# Design review: a minibinder for transmembrane protein 256

The target is transmembrane protein 256 from Cyclophyllidea, an order of tapeworms; the sequence used may be a single domain of it.

Target sequence: MDSLRAVYRFVSWPVTRVVEKTIEVPTKSSGGGYAKLAGVLGATAIAALAYSAHGKNAEKSEERRHTFKSGADIHILHSLALLGVRSSRFPQLTASLLLTGTILFSGTCYYTALSNDNRFVRIAPIGGVTLILAWLSFAL

Starting minibinder, 68 residues: QVSDEELMRIMAIFIKKFIEALREADRQGKEITLFEAFDYMMSDPETAAAFRRFEQYMDEQAEEQRQQ

Co-folded model of the target and the binder:
């Protein structure tokens, strides 16, 4: 019962702290701290997509390749969404939701596909719900 | 045991309570963290029950996959 709540708090806490520290640091660059977060997340997403197309991932079963690719697609999509969080009425919340949801969904996809261990596959759907709420926060 | 219809109802409950959390933050004139939004949502018994039902659904799906 409380295990998913505990995992959610465990992942979201560091994400919330990173977001808070990122926006507290003055910056003169366009996009500010959110562009920095998006840059890191986007770069790692491209690396994952390249792995899915070329590396040892190509030797895995079609199911594992599809799981990994799904994680990478969500990862890159929501890296782009971070570039827009300054338009949110709740920028810190939106950024926290995007990061937490991406880690939970894509991180679970990557772990499941690479380790062939599906014990934690149930975490991915909670990541998906988190991302739905992130997008909703843009609309409010 | 959790149908597609029930999943949509669970999602509606989450969305409704999330919107309420943000509106409450607006009324108070303050920003809201993810922790505060989550805590607000889980303080509602219906939403907490929906979260438990969602967790149960995920556990059932994982068990079915292990048996294949």
């Amino acid at each position: 019962m409380d295990s998913l709540r505990a995992v959610y708090r465990f992942v979201s806490w560091p994400v919330t702290r990173v977001v808070e520290k990122t926006i507290e640091v003055p910056t003169k660059s366009s996009g500010g701290g959110y562009a920095k977060l998006a840059g890191v997340l986007g770069a790692t997403a491209i690396a994952a997509l390249a792995y899915s197309a070329h590396g040892k991932n190509a030797e895995k079963s079609e199911e594992r390749r599809h799981t990994f690719k799904s994680g990478a697609d969500i990862h890159i999509l929501h890296s782009l969404a971070l570039l827009g969080v300054r338009s949110s009425r709740f920028p810190q919340l939106t950024a926290s939701l995007l990061l937490t949801g991406t880690i939970l969904f894509s991180g679970t996809c990557y772990y499941t596909a690479l380790s062939n261990d599906n014990r934690f596959v149930r975490i991915a759907p909670i990541g998906g719900v988190t991302l739905i709420l992130a997008w909703l926060s843009f609309a409010l | 045991q959790v149908s597609d219809e029930e999943l949509m109802r669970i999602m509606a409950i989450f969305i409704k309570k999330f919107i309420e959390a943000l509106r409450e933050a607006d009324r108070q004139g303050k920003e809201i963290t993810l922790f505060e939004a989550f805590d607000y949502m889980m303080s509602d018994p219906e939403t907490a029950a929906a979260f438990r039902r969602f967790e149960q659904y995920m556990d059932e799906q994982a068990e079915e996959q292990r048996q294949q």

The site is mostly helical. Target residues F90, L93, L97, P125, I126, V129, L133, L136 and L140 form a hydrophobic surface, beside an N-terminal helix presenting L4, Y8, S12, W13 and T16. The target's R5, R9, R89 and R122 add positive charge. The binder meets this site with three helices.

Nothing here is measured: all structures and binding outcomes are computed predictions. Each step makes one or more changes to the running best binder and is judged against it.

## Nonpolar contacts across the three helices

Step 1 makes L34F in helix 2, where the leucine rests against target Y8, S12, L93, S96, L97 and T100. What L34F produces is essentially unaltered predicted binding, so the starting design stays. The phenylalanine trades target L93 for T16, and binder I32 picks up target F90. The position seems to accept extra bulk without profiting from it.

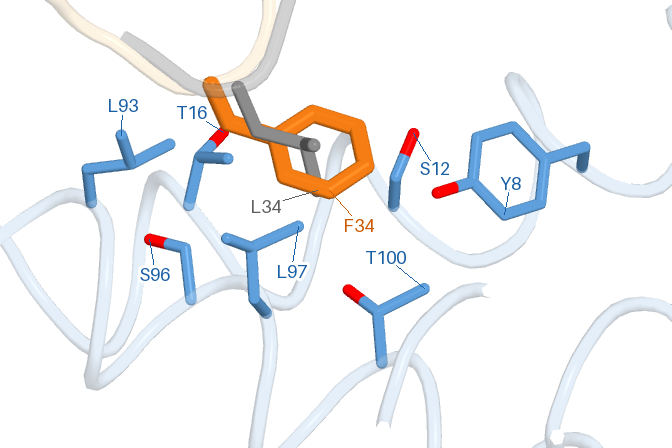
L34F, with the old side chain in gray, the new one in orange, and target residues including Y8, S12, L93 and L97 in blue. Here and below, any dashes link polar atoms that lie close in one sampled model; a bond that most other predictions lack is treated as absent in the text.

Step 2 is M11A+F35T. M11 in helix 1 touches target V129, while F35 in helix 2 lies against target R9, S12 and W13. With these changes, affinity is expected to fall sharply, and they are dropped. The variant has no reliable placement on the target. Both changes remove nonpolar surface, a possible cause, but their effects cannot be separated.

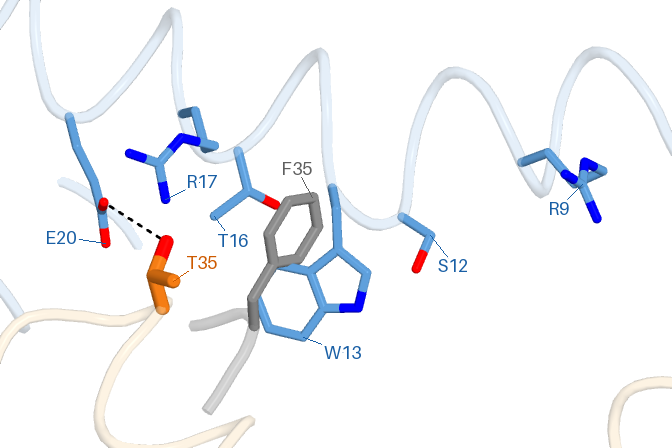
F35T, shown with target R9, S12, W13 and T16.

Step 3 tries F18L in helix 1, whose ring sits among target L93, L97, L133 and S137. The variant's modelled grip is far looser than before, and F18 stays. No dependable bound structure emerges. Since leucine is also hydrophobic, this patch probably needs the size or flat shape of the ring.

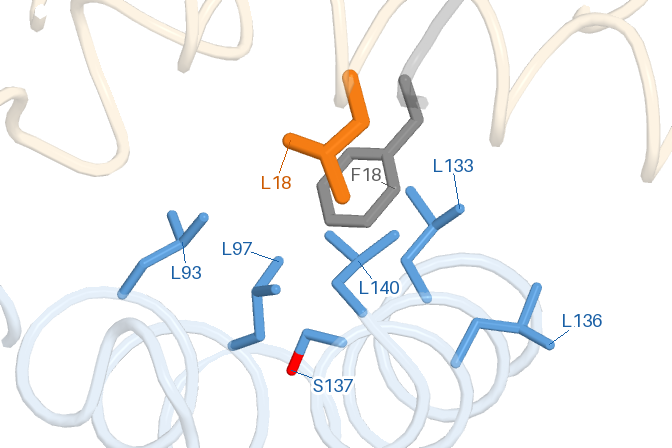
F18L among target L93, L97, L133 and S137.

Step 4 makes F54A in helix 3, where the ring covers target P125, I126 and V129. Basically, F54A pushes predicted binding downward, and it is not kept. The alanine holds no lasting contact, although binder M58 now reaches target I126. A methyl group is probably too small to cover this nonpolar patch.

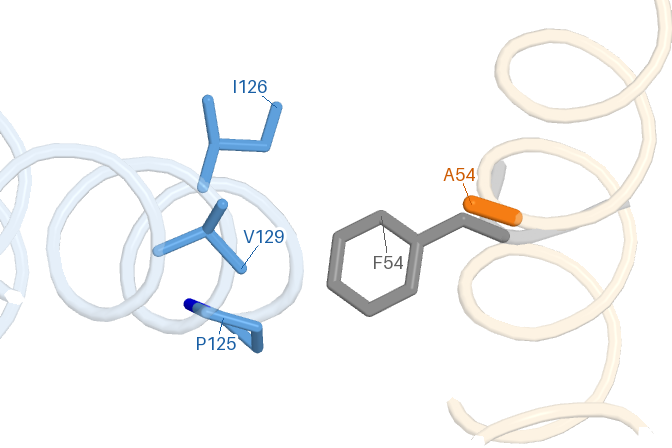
F54A beside target P125, I126 and V129.

## Helix 2 and its neighbours

Step 5 is A37V, at a helix 2 alanine that only grazes target L93. This variant's binding is computed to be stronger than that of the running best, so A37V is carried forward. The valine now sits firmly against L93, its two extra methyl groups probably closing a small hydrophobic gap.

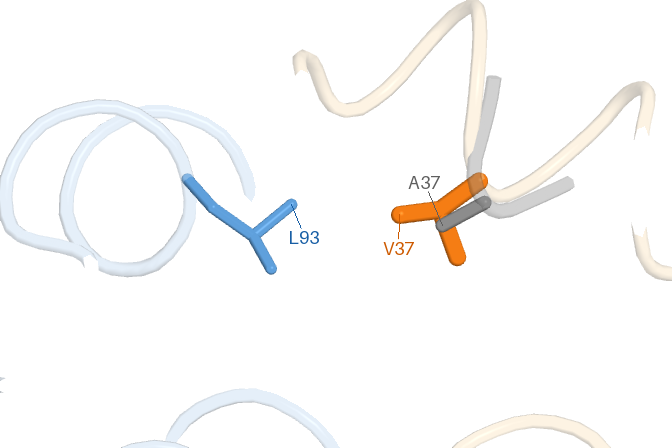
A37V next to target L93.

Step 6 makes L34M, where the leucine contacts target S12, L93, S96, L97 and T100. Predicted affinity stays about the same, and L34 remains. Methionine keeps only S96, L97 and T100, and binder E55 loses its hydrogen bonds to the backbone of target S3 and L4. Leucine's exact fit appears to matter little here.

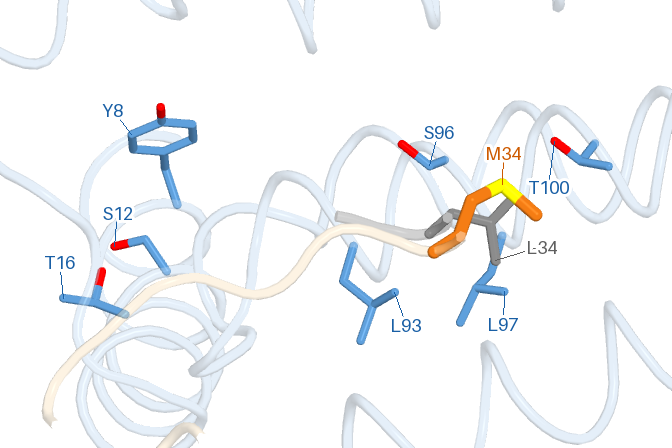
L34M with target S12, L93, S96, L97 and T100.

Step 7 is F18M+I32F. F18 lies among target L93, L97, L133, S137 and L140, while I32, in the loop before helix 2, brushes target F90 and L93. What the pair produces is much weaker predicted binding, and it is discarded. No bound arrangement can be trusted. Losing the ring at position 18 would fit the F18L result, though I32F may contribute.

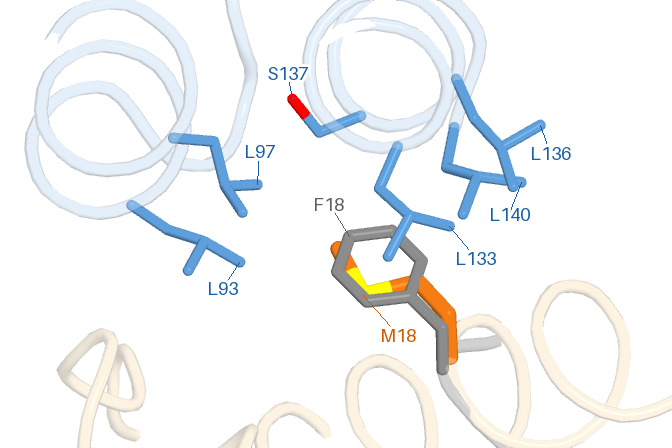
F18M with target L93, L97, L133, S137 and L140.

Step 8 tries F35V, replacing a ring that leans on target R9 and W13. With F35V, affinity is expected to increase, and the change joins the running best. Valine keeps W13 and exchanges R9 for target T16, while binder E55 loses a hydrogen bond to the backbone of target S3. A compact nonpolar group may sit more easily against this helix, though the contacts do not clearly explain the gain.

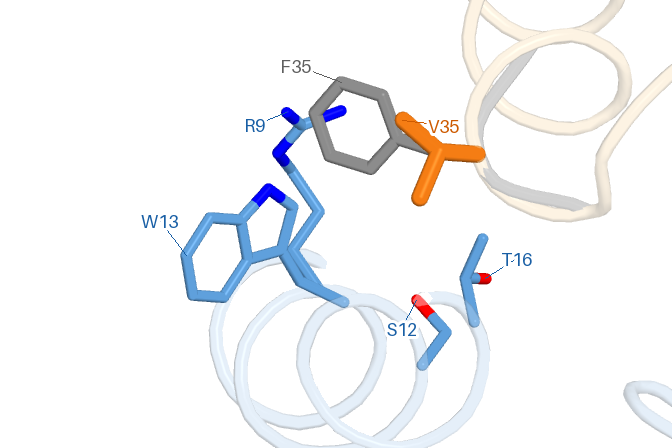
F35V facing target R9, S12, W13 and T16.

Step 9 is M42Q+F54Y. M42 in helix 2 lies along target R5, and F54 covers target P125, I126 and V129. The variant's predicted grip is much looser, and neither change is kept. Q42 scarcely reaches R5, and binder F51 loses that contact. Y54 keeps P125 and V129 and hydrogen-bonds to the P125 backbone, but leaves I126, which binder M58 now touches. Added polarity probably disturbs the nonpolar packing at one or both positions.

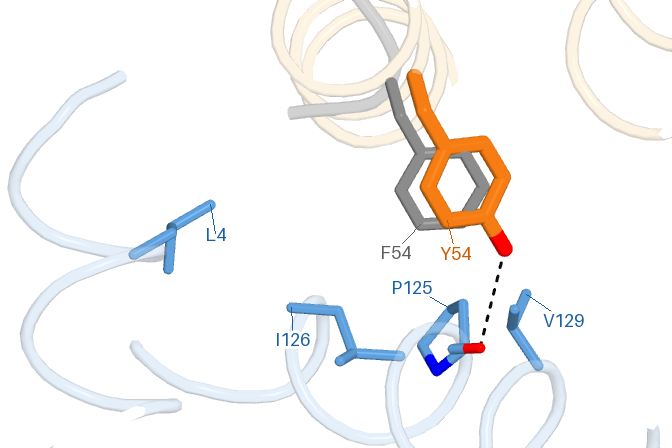
F54Y with target L4, P125, I126 and V129.

Step 10 makes L34V+V37Q. Both old residues touch target L93, and L34 also meets target S12, S96, L97 and T100. In short, the pair pushes computed binding downward and is set aside. V34 gains target Y8 but loses L93 and T100, while Q37 only skims Y8, L93 and L97. Because position 34 tolerates other changes, the likelier cause is a polar amide replacing V37 beside the target's leucines.

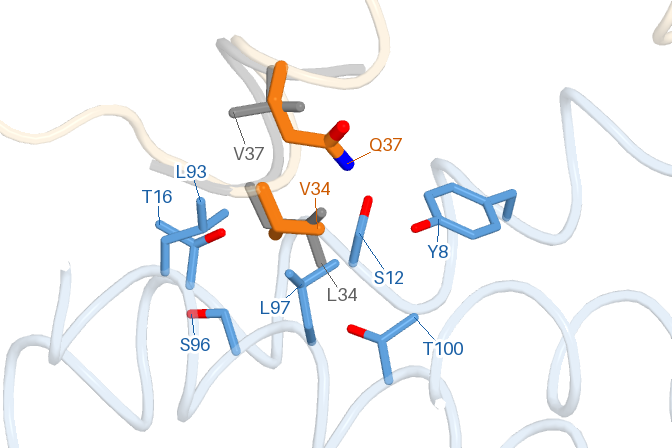
L34V+V37Q with target Y8, S12, L93, S96 and L97.

## The surface around target V129

Step 11 is M11I, at the methionine that touches target V129. This variant's binding is predicted to be on par with that of the running best, which stays. Isoleucine hardly reaches V129; binder I32 gains target F90, and binder E31 loses its hydrogen bond to target Q92. Close packing from position 11 seems dispensable.

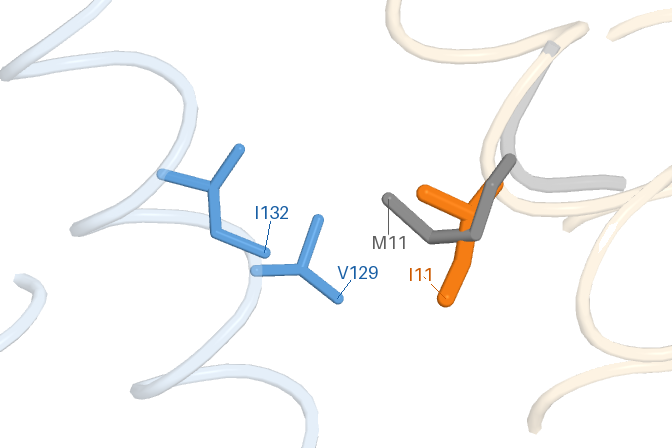
M11I near target V129 and I132.

Step 12 combines I15K+F54N. I15 in helix 1 rests on target L136, and F54 on target P125, I126 and V129. Predicted affinity goes down steeply, and the pair is rejected. The binder finds no convincing position. Each change puts a charged or polar group opposite hydrophobic residues, where shedding water is probably costly.

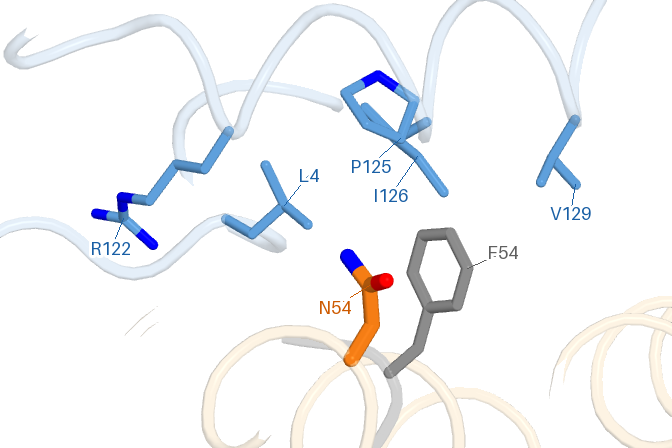
F54N, with the variant laid onto the earlier design's pose, beside target P125, I126 and V129.

Step 13 is F51H+F54K, both in helix 3. F51 contacts target L4, R5 and I126, and F54 shares I126 while covering target P125 and V129. What these changes produce is far weaker modelled binding, so both phenylalanines stay. The complex is too uncertain to show new contacts. The rings plausibly form one hydrophobic surface, although this step does not isolate F51.

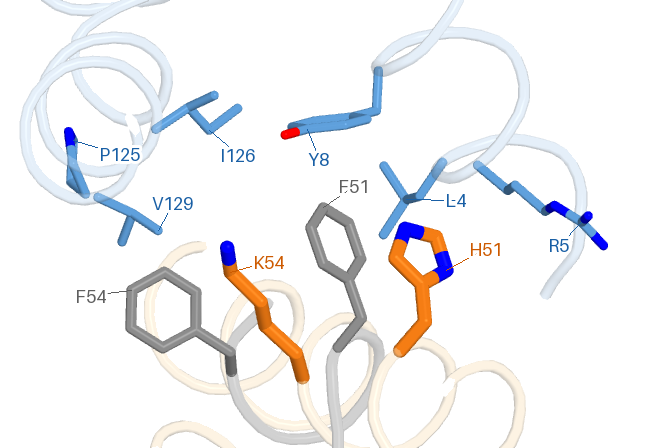
F51H+F54K with target L4, R5, P125, I126 and V129.

Step 14 tries F54H alone, at the same ring over target P125, I126 and V129. In the event of F54H, affinity is predicted to decrease greatly, and the change is dropped. Histidine makes no stable target contact. Far along the interface, the backbones of binder L34 and V35 gain hydrogen bonds to target E20, suggesting that the binder shifts. A smaller, polar ring appears a poor substitute for phenylalanine.

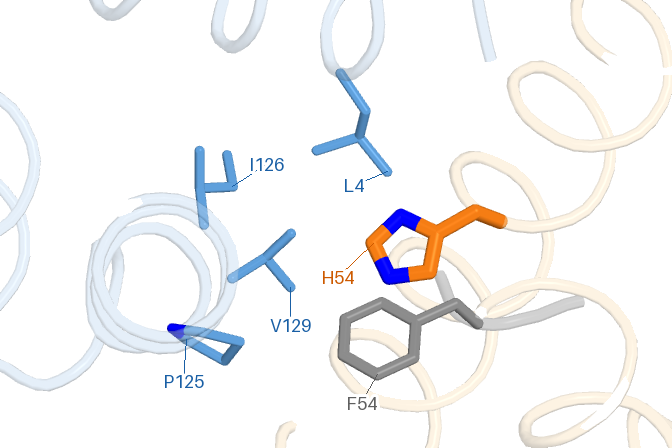
F54H beside target L4, P125, I126 and V129.

## The flanking arginines and the leucine patch

Step 15 makes L34A+M58A. L34 touches target S12, L93, S96, L97 and T100, while M58 in helix 3 lies on target R122 and P125. The variant's computed grip is tighter than before, and both changes are carried forward. A34 retains only L97, whereas A58 keeps both partners. Binder M11, F14 and V35 gain contacts with target I132, V129 and S12, respectively. Smaller side chains may let the helices settle closer, but neither change can be credited alone.

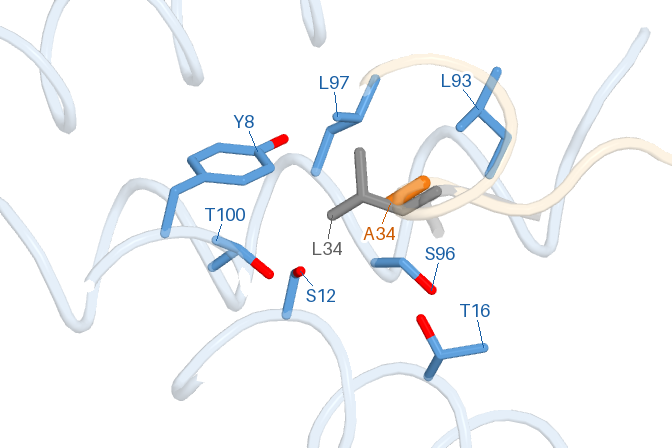
L34A with target S12, L93, S96, L97 and T100.

Step 16 is M11L+D26R+R52E. M11 touches target V129 and I132, D26 in helix 1 forms a salt bridge with target R89, and R52 in helix 3 sits near the like-charged target R5. Overall, the trio pushes predicted binding upward and enters the running best. L11 only grazes V129. R26 lies against R89 despite their shared charge and hydrogen-bonds to the backbone of target L140, while E52 has no persistent partner. Binder A25 and I32 gain target F90, and the binder's A34 backbone hydrogen-bonds to target Y8. Relief of repulsion near R5 and the new contacts may outweigh the lost salt bridge, though each change's share is unknown.

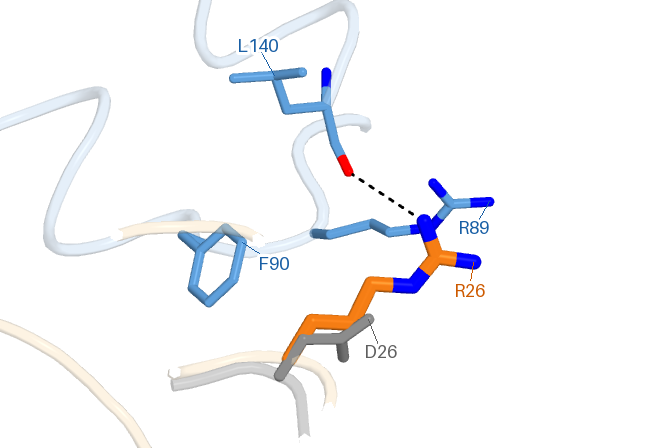
D26R with target R89, F90 and L140.

Step 17 makes D39E in helix 2, where the aspartate forms a salt bridge with target R9. This variant's binding is modelled as weaker than that of the running best, so D39 stays. Glutamate keeps the bridge, but binder A34 loses its hydrogen bond to target Y8, and binder E55 its salt bridge to target R122. Accommodating the longer side chain may nudge the binder out of position.

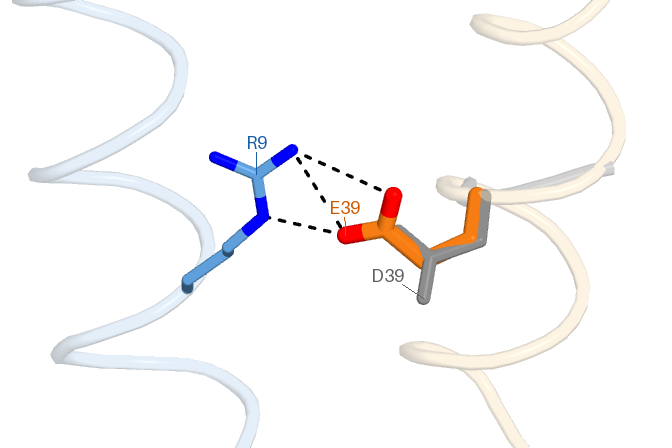
D39E opposite target R9.

Step 18 tries D39W at the same partner of target R9. Predicted affinity goes down, and the change is not adopted. Tryptophan finds no steady partner, and binder T33, A34 and V35 lose their contacts with target T16, Y8 and S12, respectively. A bulky neutral ring cannot replace the charge pair, which probably helps seat helix 2.

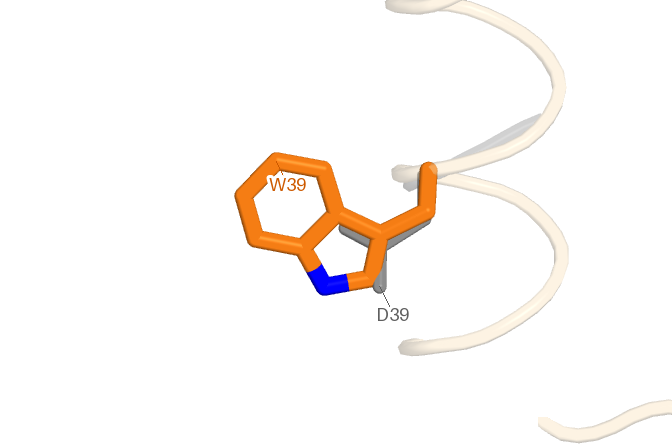
D39W, with the old binder laid onto the new pose and no target residue close enough to be drawn.

Step 19 is L11Y+F18L. L11 brushes target V129, while F18 sits among target L97, L133, L136, S137 and L140. What the pair produces is weaker predicted binding, and the running best stands. Y11 makes fuller contact with V129, but L18 keeps only L133 and L140. Binder L22, A25 and R26 also stop packing against target S137, F90 and R89, although binder I32 gains target L93. Given step 3, the missing ring at position 18 is the likelier cause.

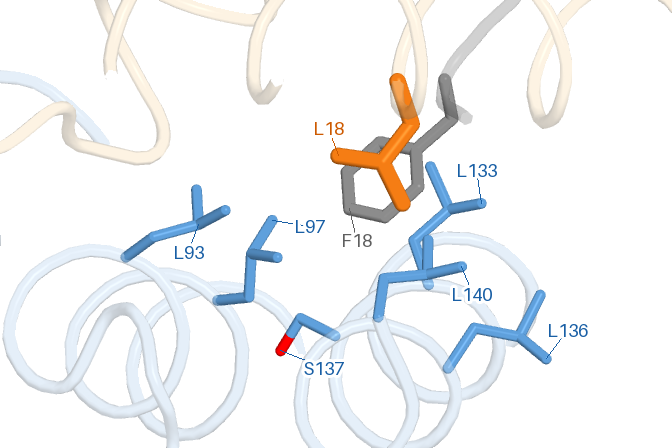
F18L with target L97, L133, L136, S137 and L140.

## The whole interface

The overall best is the design from step 16, carrying M11L+D26R+L34A+F35V+A37V+R52E+M58A. It is predicted to bind far better than the starting design, and its interface is modelled with confidence.

Final sequence: QVSDEELMRILAIFIKKFIEALREARRQGKEITAVEVFDYMMSDPETAAAFERFEQYADEQAEEQRQQ

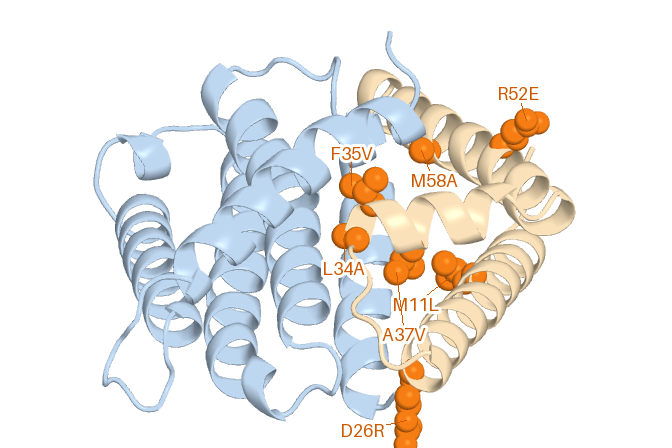
The final complex, with the target in pale blue, the binder in pale orange, and side chains that differ from the start as orange spheres.

The predictions favor two phenylalanine anchors on the binder: F18 in the target's leucine patch around L97 and L133, and F54 over target P125, I126 and V129. Nonpolar side chains surround them, with binder I15, I19 and L22 along the target surface formed by L136, L140 and F90, and binder F38, M42 and F51 against the target's N-terminal helix. None of these supporting positions is tested alone.

In helix 2, the predictions favor valine at 37 against target L93, valine at 35 against target W13, and a short aspartate at 39 for target R9. Alanines at binder positions 34 and 58 are favored as a pair, and binder L11, R26 and E52 as a set that also removes a positive charge near target R5.

They disfavor smaller aliphatic residues at binder position 18, alanine or polar residues at 54, and glutamate or tryptophan at 39. Polar replacements at 15, 35, 37, 42 and 51 also deserve caution, although each appears only alongside another change.